Scientist: The target is a heme-binding protein, with this sequence: MQNYVESLSVSYAAAARAVALALAEGEKRGVLVAATVVDPMMGLVAFGRADGSMPHSVETSRRKANTAASSRRPSGWMQGDFALALPMGTDNLLTNIRGGFPLVFTGKHVGGLGVAGGTPDQDAEIGSAVLEALGSTLAAT

The starting design is an 85-residue minibinder: GPPTLADMVAAVINFMSKLVRLWRKGADVTPEDEQAAEDAYQELLRVAEGLKDSPDAKQIAEIVKFLTDWYEQINQQVAQQKARQ

Predicted complex (target, then binder):
Amino acid sequence: MQNYVESLSVSYAAAARAVALALAEGEKRGVLVAATVVDPMMGLVAFGRADGSMPHSVETSRRKANTAASSRRPSGWMQGDFALALPMGTDNLLTNIRGGFPLVFTGKHVGGLGVAGGTPDQDAEIGSAVLEALGSTLAAT
Amino acid sequence: GPPTLADMVAAVINFMSKLVRLWRKGADVTPEDEQAAEDAYQELLRVAEGLKDSPDAKQIAEIVKFLTDWYEQINQQVAQQKARQ
């Protein structure tokens, strides 16, 4: 019995590519986004923003990434009053807004991606397109 | 009397606040911090059990699963950070 576990974290190379893809996918849709990638413990790995993106997108993209990394589900899944409990209880560390996705390669959870700058639906569409381009799969549905 | 949905929301918020405190303090987590988190966790579980027949039971179970897994992850991280000192 060991007092520790081994875990995998997304590489910088994959994280930087995810960010670049998010900005490009936003541009295709006429949306100026910020994108953040974090490891499973919510440590920042990569960040980027489109020129002219809204200032709030920086923190929102991080909160979406944190949520997907921690919950291992796309952000925005809690309903009703529980949706508000998430930011309230976590001091805005996590958020219940669509646009965050766990990063999973060959069945292994390695972090989270957050996209912010469009509507929640646009942000989620951008994130899904990034996952497809990277060959990252969502956890079992 | 039996717990309400409002009691469950309050228990979730309270436990989340204890978890964030553990995560932020890392190696500086005290036995008092650990006990507060464990007390909040046991209250979360008690309230959730009292709502097992609620129309909200499925979502409550999903939230409890998420928070349980996150609690375990944070405890492992804290232990590793303390061991590195």
């Amino acid at each position: 019995m060991q007092n520790y576990v081994e875990s995998l974290s997304v590489s910088y190379a994959a994280a930087a590519r995810a960010v670049a893809l998010a900005l490009a996918e936003g541009e295709k849709r006429g949306v100026l986004v910020a994108a953040t990638v974090v490891d499973p413990m919510m440590g920042l790995v990569a960040f980027g923003r489109a020129d002219g993106s809204m200032p709030h997108s920086v923190e929102t993209s991080r909160r979406k990434a944190n949520t997907a990394a921690s919950s291992r589900r796309p952000s925005g899944w809690m309903q009703g009053d529980f949706a508000l409990a998430l930011p309230m209880g976590t001091d805005n560390l996590l958020t219940n807004i669509r646009g965050g996705f766990p990063l999973v390669f060959t069945g292994k959870h390695v972090g989270g991606l957050g996209v912010a700058g469009g509507t929640p639906d646009q942000d989620a569409e951008i994130g899904s397109a990034v996952l497809e381009a990277l060959g990252s799969t969502l956890a079992a549905t | 009397g039996p717990p309400t949905l409002a009691d469950m929301v309050a228990a979730v918020i309270n436990f989340m606040s204890k978890l964030v405190r553990l995560w932020r303090k890392g190696a500086d987590v005290t036995p008092e911090d650990e006990q507060a988190a464990e007390d909040a966790y046991q209250e979360l579980l008690r309230v959730a059990e009292g709502l097992k027949d609620s129309p909200d039971a499925k979502q409550i179970a999903e939230i409890v699963k998420f928070l349980t897994d996150w609690y375990e992850q944070i405890n492992q991280q804290v232990a590793q950070q303390k061991a590195r000192q």

Where do they meet?

Colleague: The binder's first and third helices cover a largely nonpolar site. The first runs along the target's helical stretch from Phe82 to Thr90. The third also reaches Phe82, along with the target's Ser70 and Ser71 and loop residues including Met41, Met42, Trp77 and Gln79. Every structure and outcome here is computed, not measured.

Scientist: The first trial puts phenylalanine in place of the binder's Trp70 and arginine in place of Gln76, both in the third helix.

Colleague: That comes out behind the starting design in the prediction. Trp70 lies against the target's Met42, Ser70, Thr90 and Leu94, and the smaller ring loses Thr90 and Leu94. Arg76 makes fuller contact with the target's Val5. Lost reach at position 70 is a plausible cause, though this trial cannot separate the substitutions.

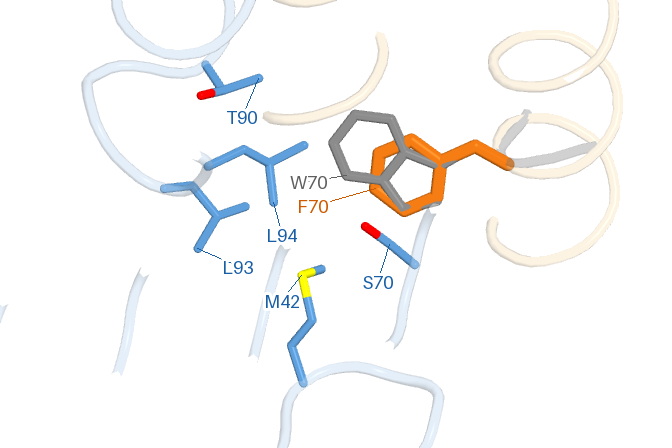
Phenylalanine (new side chain, orange) replaces Trp70 (old, gray) near Met42, Ser70, Thr90 and Leu94 (target, blue). Here and below, any dashes link polar atoms that lie close in one sampled model; the text counts only contacts that most of the models share.

Scientist: What about methionine in place of Phe66, a turn earlier?

Colleague: The prediction puts it behind. Phe66 rests against the target's Ser70, Ser71, Trp77 and Met78, while methionine holds only Ser71 and Trp77. A flexible chain probably fills this space less well than a flat ring.

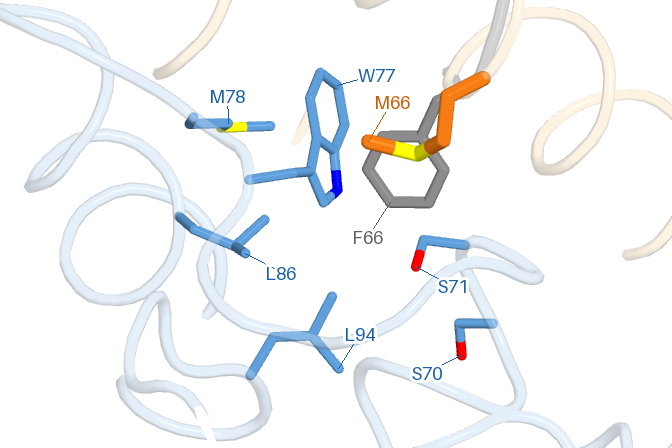
Methionine replaces Phe66, with the target's Ser70, Ser71, Trp77 and Met78.

Scientist: And leucine in place of Trp70?

Colleague: It falls far behind in the prediction. Leucine merely grazes the target's Ser70 and loses Met42, Thr90 and Leu94. Being hydrophobic seems insufficient without the size to span them.

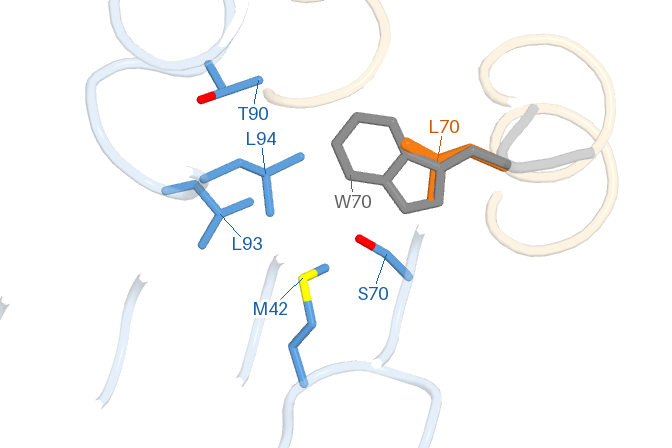
Leucine replaces Trp70, with the target's Met42, Ser70, Thr90 and Leu94.

Scientist: In the first helix, how does leucine fare in place of Ile13?

Colleague: It comes out behind in the prediction. Both touch the target's Ala85 and Met88, but only isoleucine reaches Gly89. Branching nearer the backbone may help it fill the space beside that glycine.

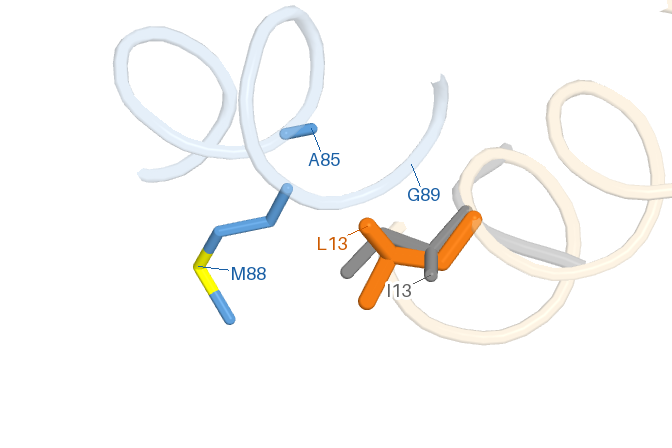
Leucine replaces Ile13, with the target's Ala85, Met88 and Gly89.

Scientist: Next is aspartate in place of Leu5, near the start of that helix.

Colleague: This comes out ahead in the prediction and becomes the best design so far. Leucine leans on the target's Phe82, which aspartate only brushes, so the contacts don't explain the gain. A negative charge often stabilizes a helix's amino-terminal end, which might contribute.

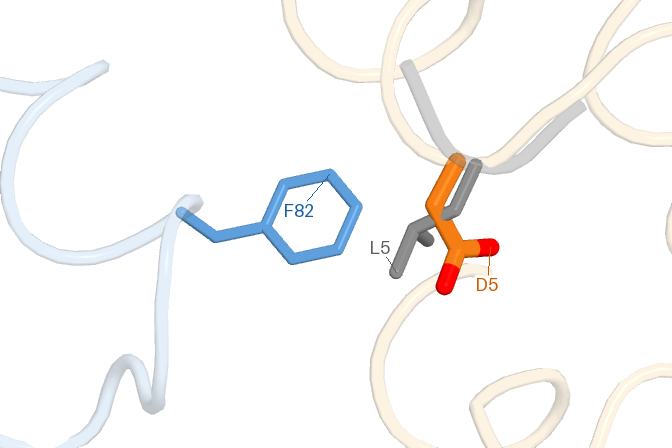
Aspartate replaces Leu5 beside the target's Phe82.

Scientist: Keeping Asp5, what about tyrosine in place of Ser17, with serine in place of Ile74 in the third helix?

Colleague: The pair lands far behind in the prediction. Position 17 keeps its backbone hydrogen bond to the target's Gly89, while position 74 loses a faint contact with Met41. Elsewhere, the binder's Val12 leaves Phe82, Trp23 loses a hydrogen bond to Met41's backbone, and Phe66 leaves Ser70. Such scattered losses suggest a shifted binder, and either substitution could be responsible.

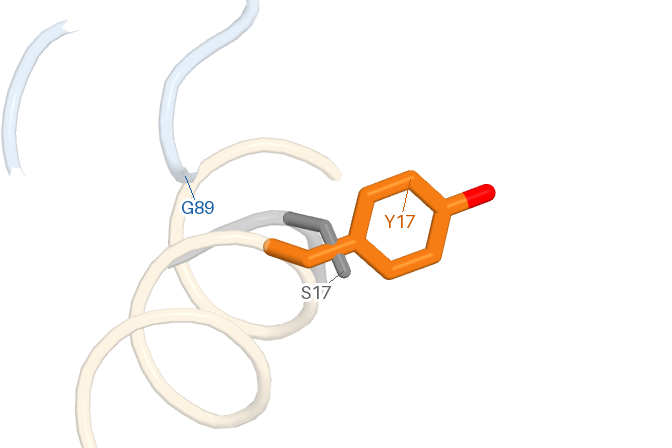
Tyrosine replaces Ser17 beside the target's Gly89.

Scientist: Suppose the third helix takes methionine in place of Gln59 and tryptophan in place of Glu62.

Colleague: That is far behind in the prediction, with no reliable placement of the binder. Gln59 hydrogen-bonds to the backbone of the target's Gln79 and touches Phe82. Glu62 forms a salt bridge with Arg73 and touches Trp77. Removing both polar partners may be the cost, but the new contacts are unknown.

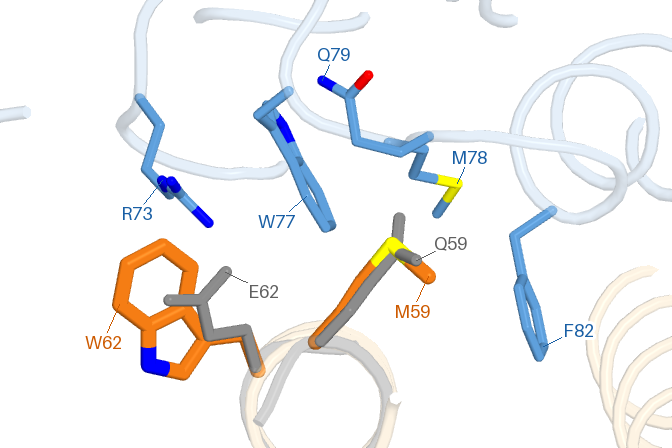
Methionine and tryptophan replace Gln59 and Glu62, with the target's Arg73, Trp77, Gln79 and Phe82.

Scientist: What about tyrosine in place of Ser17, now with lysine in place of Gln59?

Colleague: The prediction leaves it far behind, and the binder's position is too uncertain to read contacts. The original residues hydrogen-bond to the target's Gly89 and Gln79. Tyrosine could crowd the close approach to Gly89, or lysine could fit poorly by Gln79; neither is isolated.

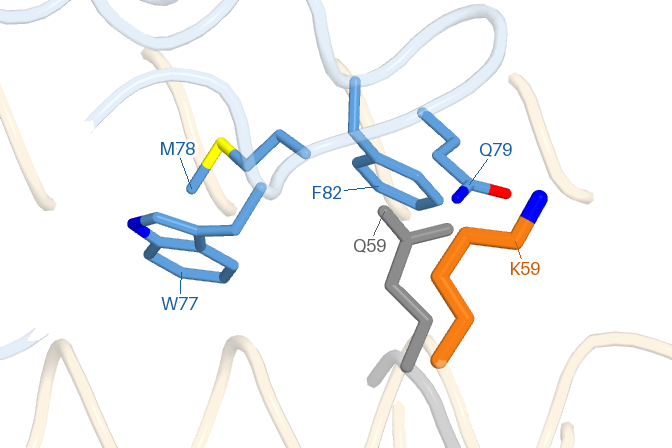
Lysine replaces Gln59, with the target's Trp77, Met78, Gln79 and Phe82.

Scientist: And threonine in place of Val12, in the first helix, with histidine in place of Gln80, in the third?

Colleague: Together they come out behind in the prediction. Valine sits against the target's Phe82, whereas the more polar threonine only skims Phe82 and Ala85. Histidine loses glutamine's contact with the target's Tyr4 and its hydrogen bond to Val5's backbone. The binder's Ile63 also leaves Met78, and Trp70 leaves Met42. Either substitution could account for the result.

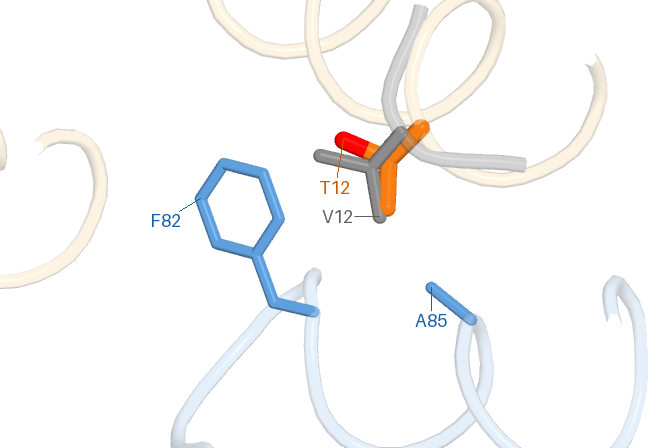
Threonine replaces Val12, with the target's Phe82 and Ala85.

Scientist: How about phenylalanine in place of the binder's Met8 and leucine in place of its Ala79?

Colleague: In the prediction, that design ends up behind. Position 8, in the first helix, still meets the target's Phe82, and position 79, in the third, has no lasting contact either way. The binder's Asp5 and Asp56 now press on Phe82, while Val12 moves from it to Ala85. The added ring may disturb this cluster, though leucine could matter too.

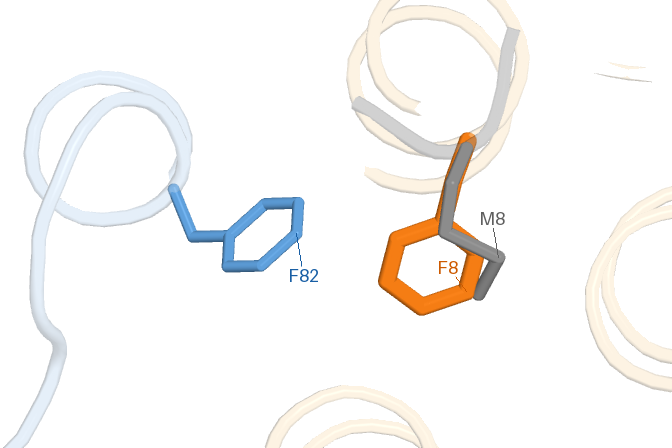
Phenylalanine replaces Met8 beside the target's Phe82.

Scientist: The next trial has serine in place of Met16, in the first helix, and tyrosine in place of Phe66.

Colleague: It comes out far behind in the prediction. Methionine spans the target's Leu86, Gly89 and Thr90, but serine reaches only Gly89. Tyrosine hydrogen-bonds to Ser70 and trades Trp77 and Met78 for Leu86 and Leu94. The binder's Val12 moves from Phe82 to Ala85, Asp56 meets Phe82, and Asp5 nears the like-charged Asp81. Lost nonpolar bulk may outweigh the new bond, but the effects are entangled.

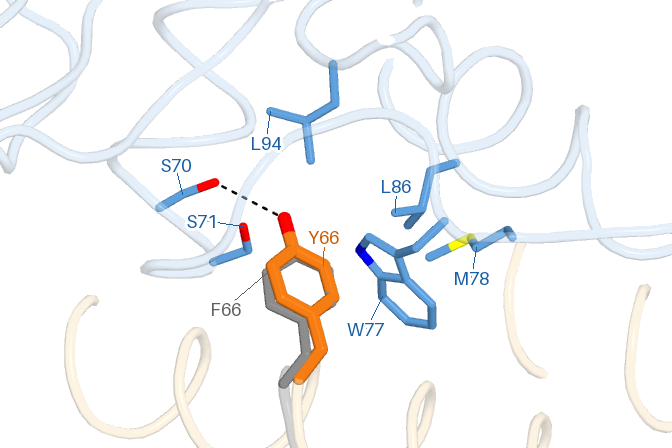
Tyrosine replaces Phe66, with the target's Ser70, Trp77, Met78, Leu86 and Leu94.

Scientist: What does isoleucine do in place of Asp69, in the third helix?

Colleague: It puts the design behind in the prediction. Neither residue holds a consistent contact with the target, so the contacts offer no explanation.

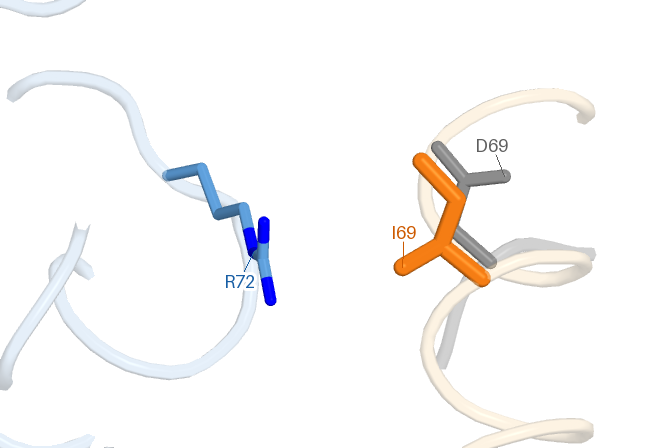
Isoleucine replaces Asp69, with the target's Arg72.

Scientist: And tyrosine in place of both Gln59 and Trp70?

Colleague: Far behind in the prediction, with no trustworthy arrangement of the complex. This alters both the link to the target's Gln79 and the ring spanning Met42, Thr90 and Leu94, so either could be the cause.

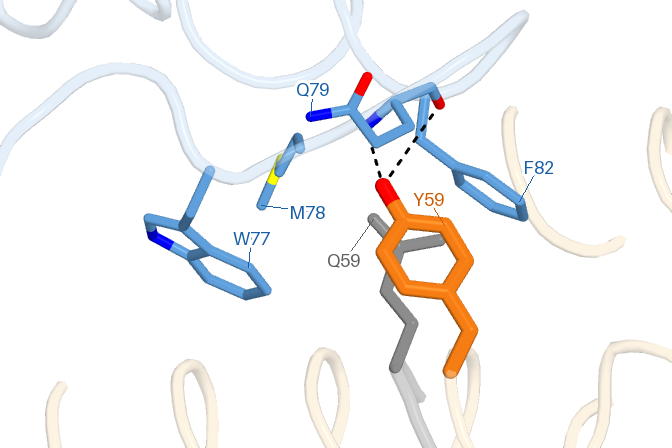
Tyrosine replaces Gln59, with the target's Trp77, Met78, Gln79 and Phe82.

Scientist: What about phenylalanine in place of Trp70 by itself?

Colleague: The prediction has it behind the best design so far. Again it keeps the target's Met42 and Ser70 but loses Thr90 and Leu94. The binder's Gln73 picks up Met41, and Val12 leaves Phe82. Tryptophan, phenylalanine and leucine fare in that order, which suggests that this space rewards a broad side chain.

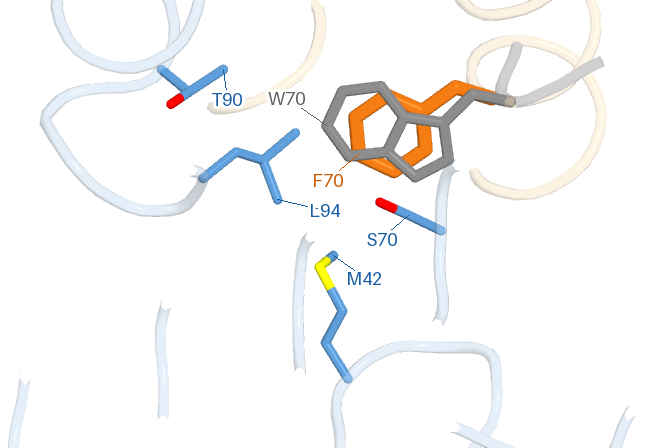
Phenylalanine replaces Trp70, with the target's Met42, Ser70, Thr90 and Leu94.

Scientist: Then serine in place of Ala83, near the binder's end?

Colleague: It comes out about level in the prediction and is not kept. Both residues just brush the target's Asn3, so a hydroxyl at this edge seems to matter little.

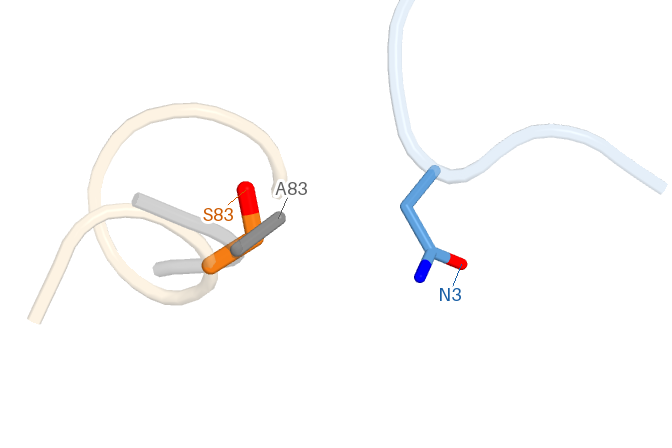
Serine replaces Ala83 beside the target's Asn3.

Scientist: How does tyrosine alone fare in place of Gln59?

Colleague: It drops far behind in the prediction. Tyrosine still hydrogen-bonds to the backbone of the target's Gln79, keeps Phe82 and adds Trp77 and Met78. However, the binder's Ile60 loses Phe82. The ring may displace its neighbor, though the contacts hardly explain so large a drop.

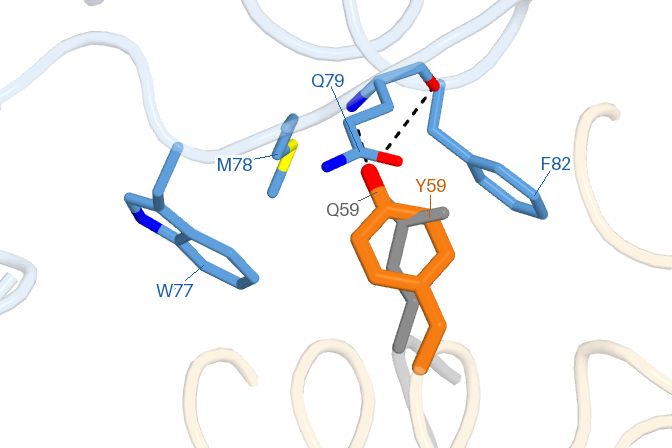
Tyrosine replaces Gln59, with the target's Trp77, Met78, Gln79 and Phe82.

Scientist: What about tyrosine in place of Trp23, in the first helix, and phenylalanine in place of Gln77, in the third?

Colleague: The pair comes out ahead in the prediction, giving a new best design so far. Like tryptophan, tyrosine hydrogen-bonds to the backbone of the target's Met41 and touches Met42 and Leu93, but it also nestles against Met41. Phenylalanine keeps glutamine's contact with Met41. The binder's Trp70 gains a hydrogen bond to Ser70, and Arg24 settles against Asp91. Aromatic rings suit methionine, which may explain the gain, though neither substitution can take the credit alone.

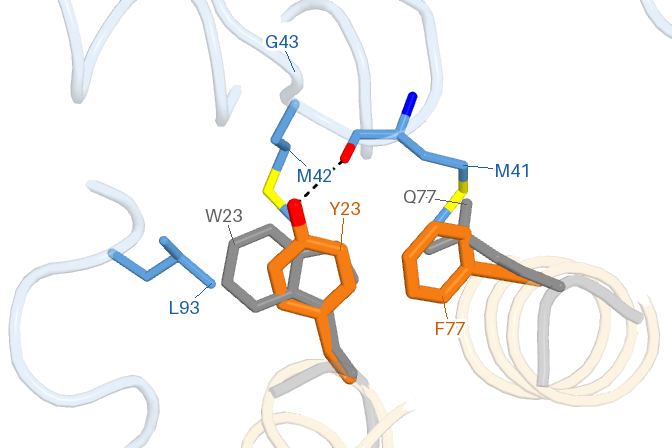
Tyrosine and phenylalanine replace Trp23 and Gln77, with the target's Met41, Met42 and Leu93.

Scientist: With those carried forward, what about threonine in place of Ser17?

Colleague: The prediction shows essentially no change, so serine stays. Threonine keeps the backbone hydrogen bond to the target's Gly89 and adds one from its side chain, with no evident benefit.

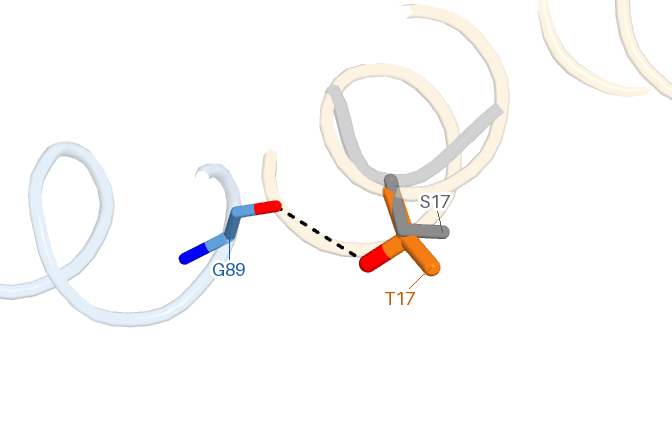
Threonine replaces Ser17 beside the target's Gly89.

Scientist: Which design is best overall?

Colleague: The one with Asp5, Tyr23 and Phe77. It comes out far ahead of the start in the prediction, with a confidently modelled interface. Its sequence is: GPPTDADMVAAVINFMSKLVRLYRKGADVTPEDEQAAEDAYQELLRVAEGLKDSPDAKQIAEIVKFLTDWYEQINQFVAQQKARQ

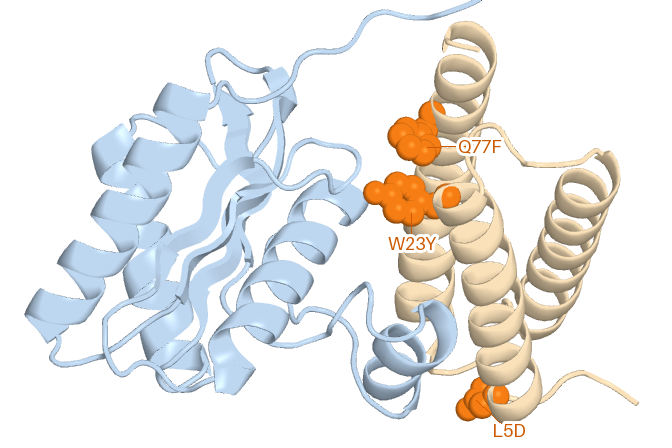
The final complex, with the target pale blue, the binder pale orange and side chains that differ from the start as orange spheres.

Scientist: So what does this target want from a binder?

Colleague: The predictions favor closely fitted nonpolar side chains. The binder's Met8, Val9, Val12, Ile60 and Ile63 surround the target's Phe82, while Ile13, Met16 and Val20 follow the helix from Ala85 to Thr90. Position 13 prefers isoleucine to leucine, position 66 phenylalanine to methionine, and position 70 the full breadth of tryptophan. Tyr23 and Phe77 are favored as a pair around the target's Met41, and position 5 does better with aspartate than leucine.

The favored designs also keep their polar links: the binder's Gln59 to the backbone of Gln79, a small residue at 17 against Gly89, and salt bridges from Arg24 to Asp91 and Glu62 to Arg73. The predictions argue against shrinking Trp70, putting tyrosine at 59 or isoleucine at 69, and, less certainly because they are only tried in pairs, against other replacements at 59, bulk at 17 or a short polar residue at 16.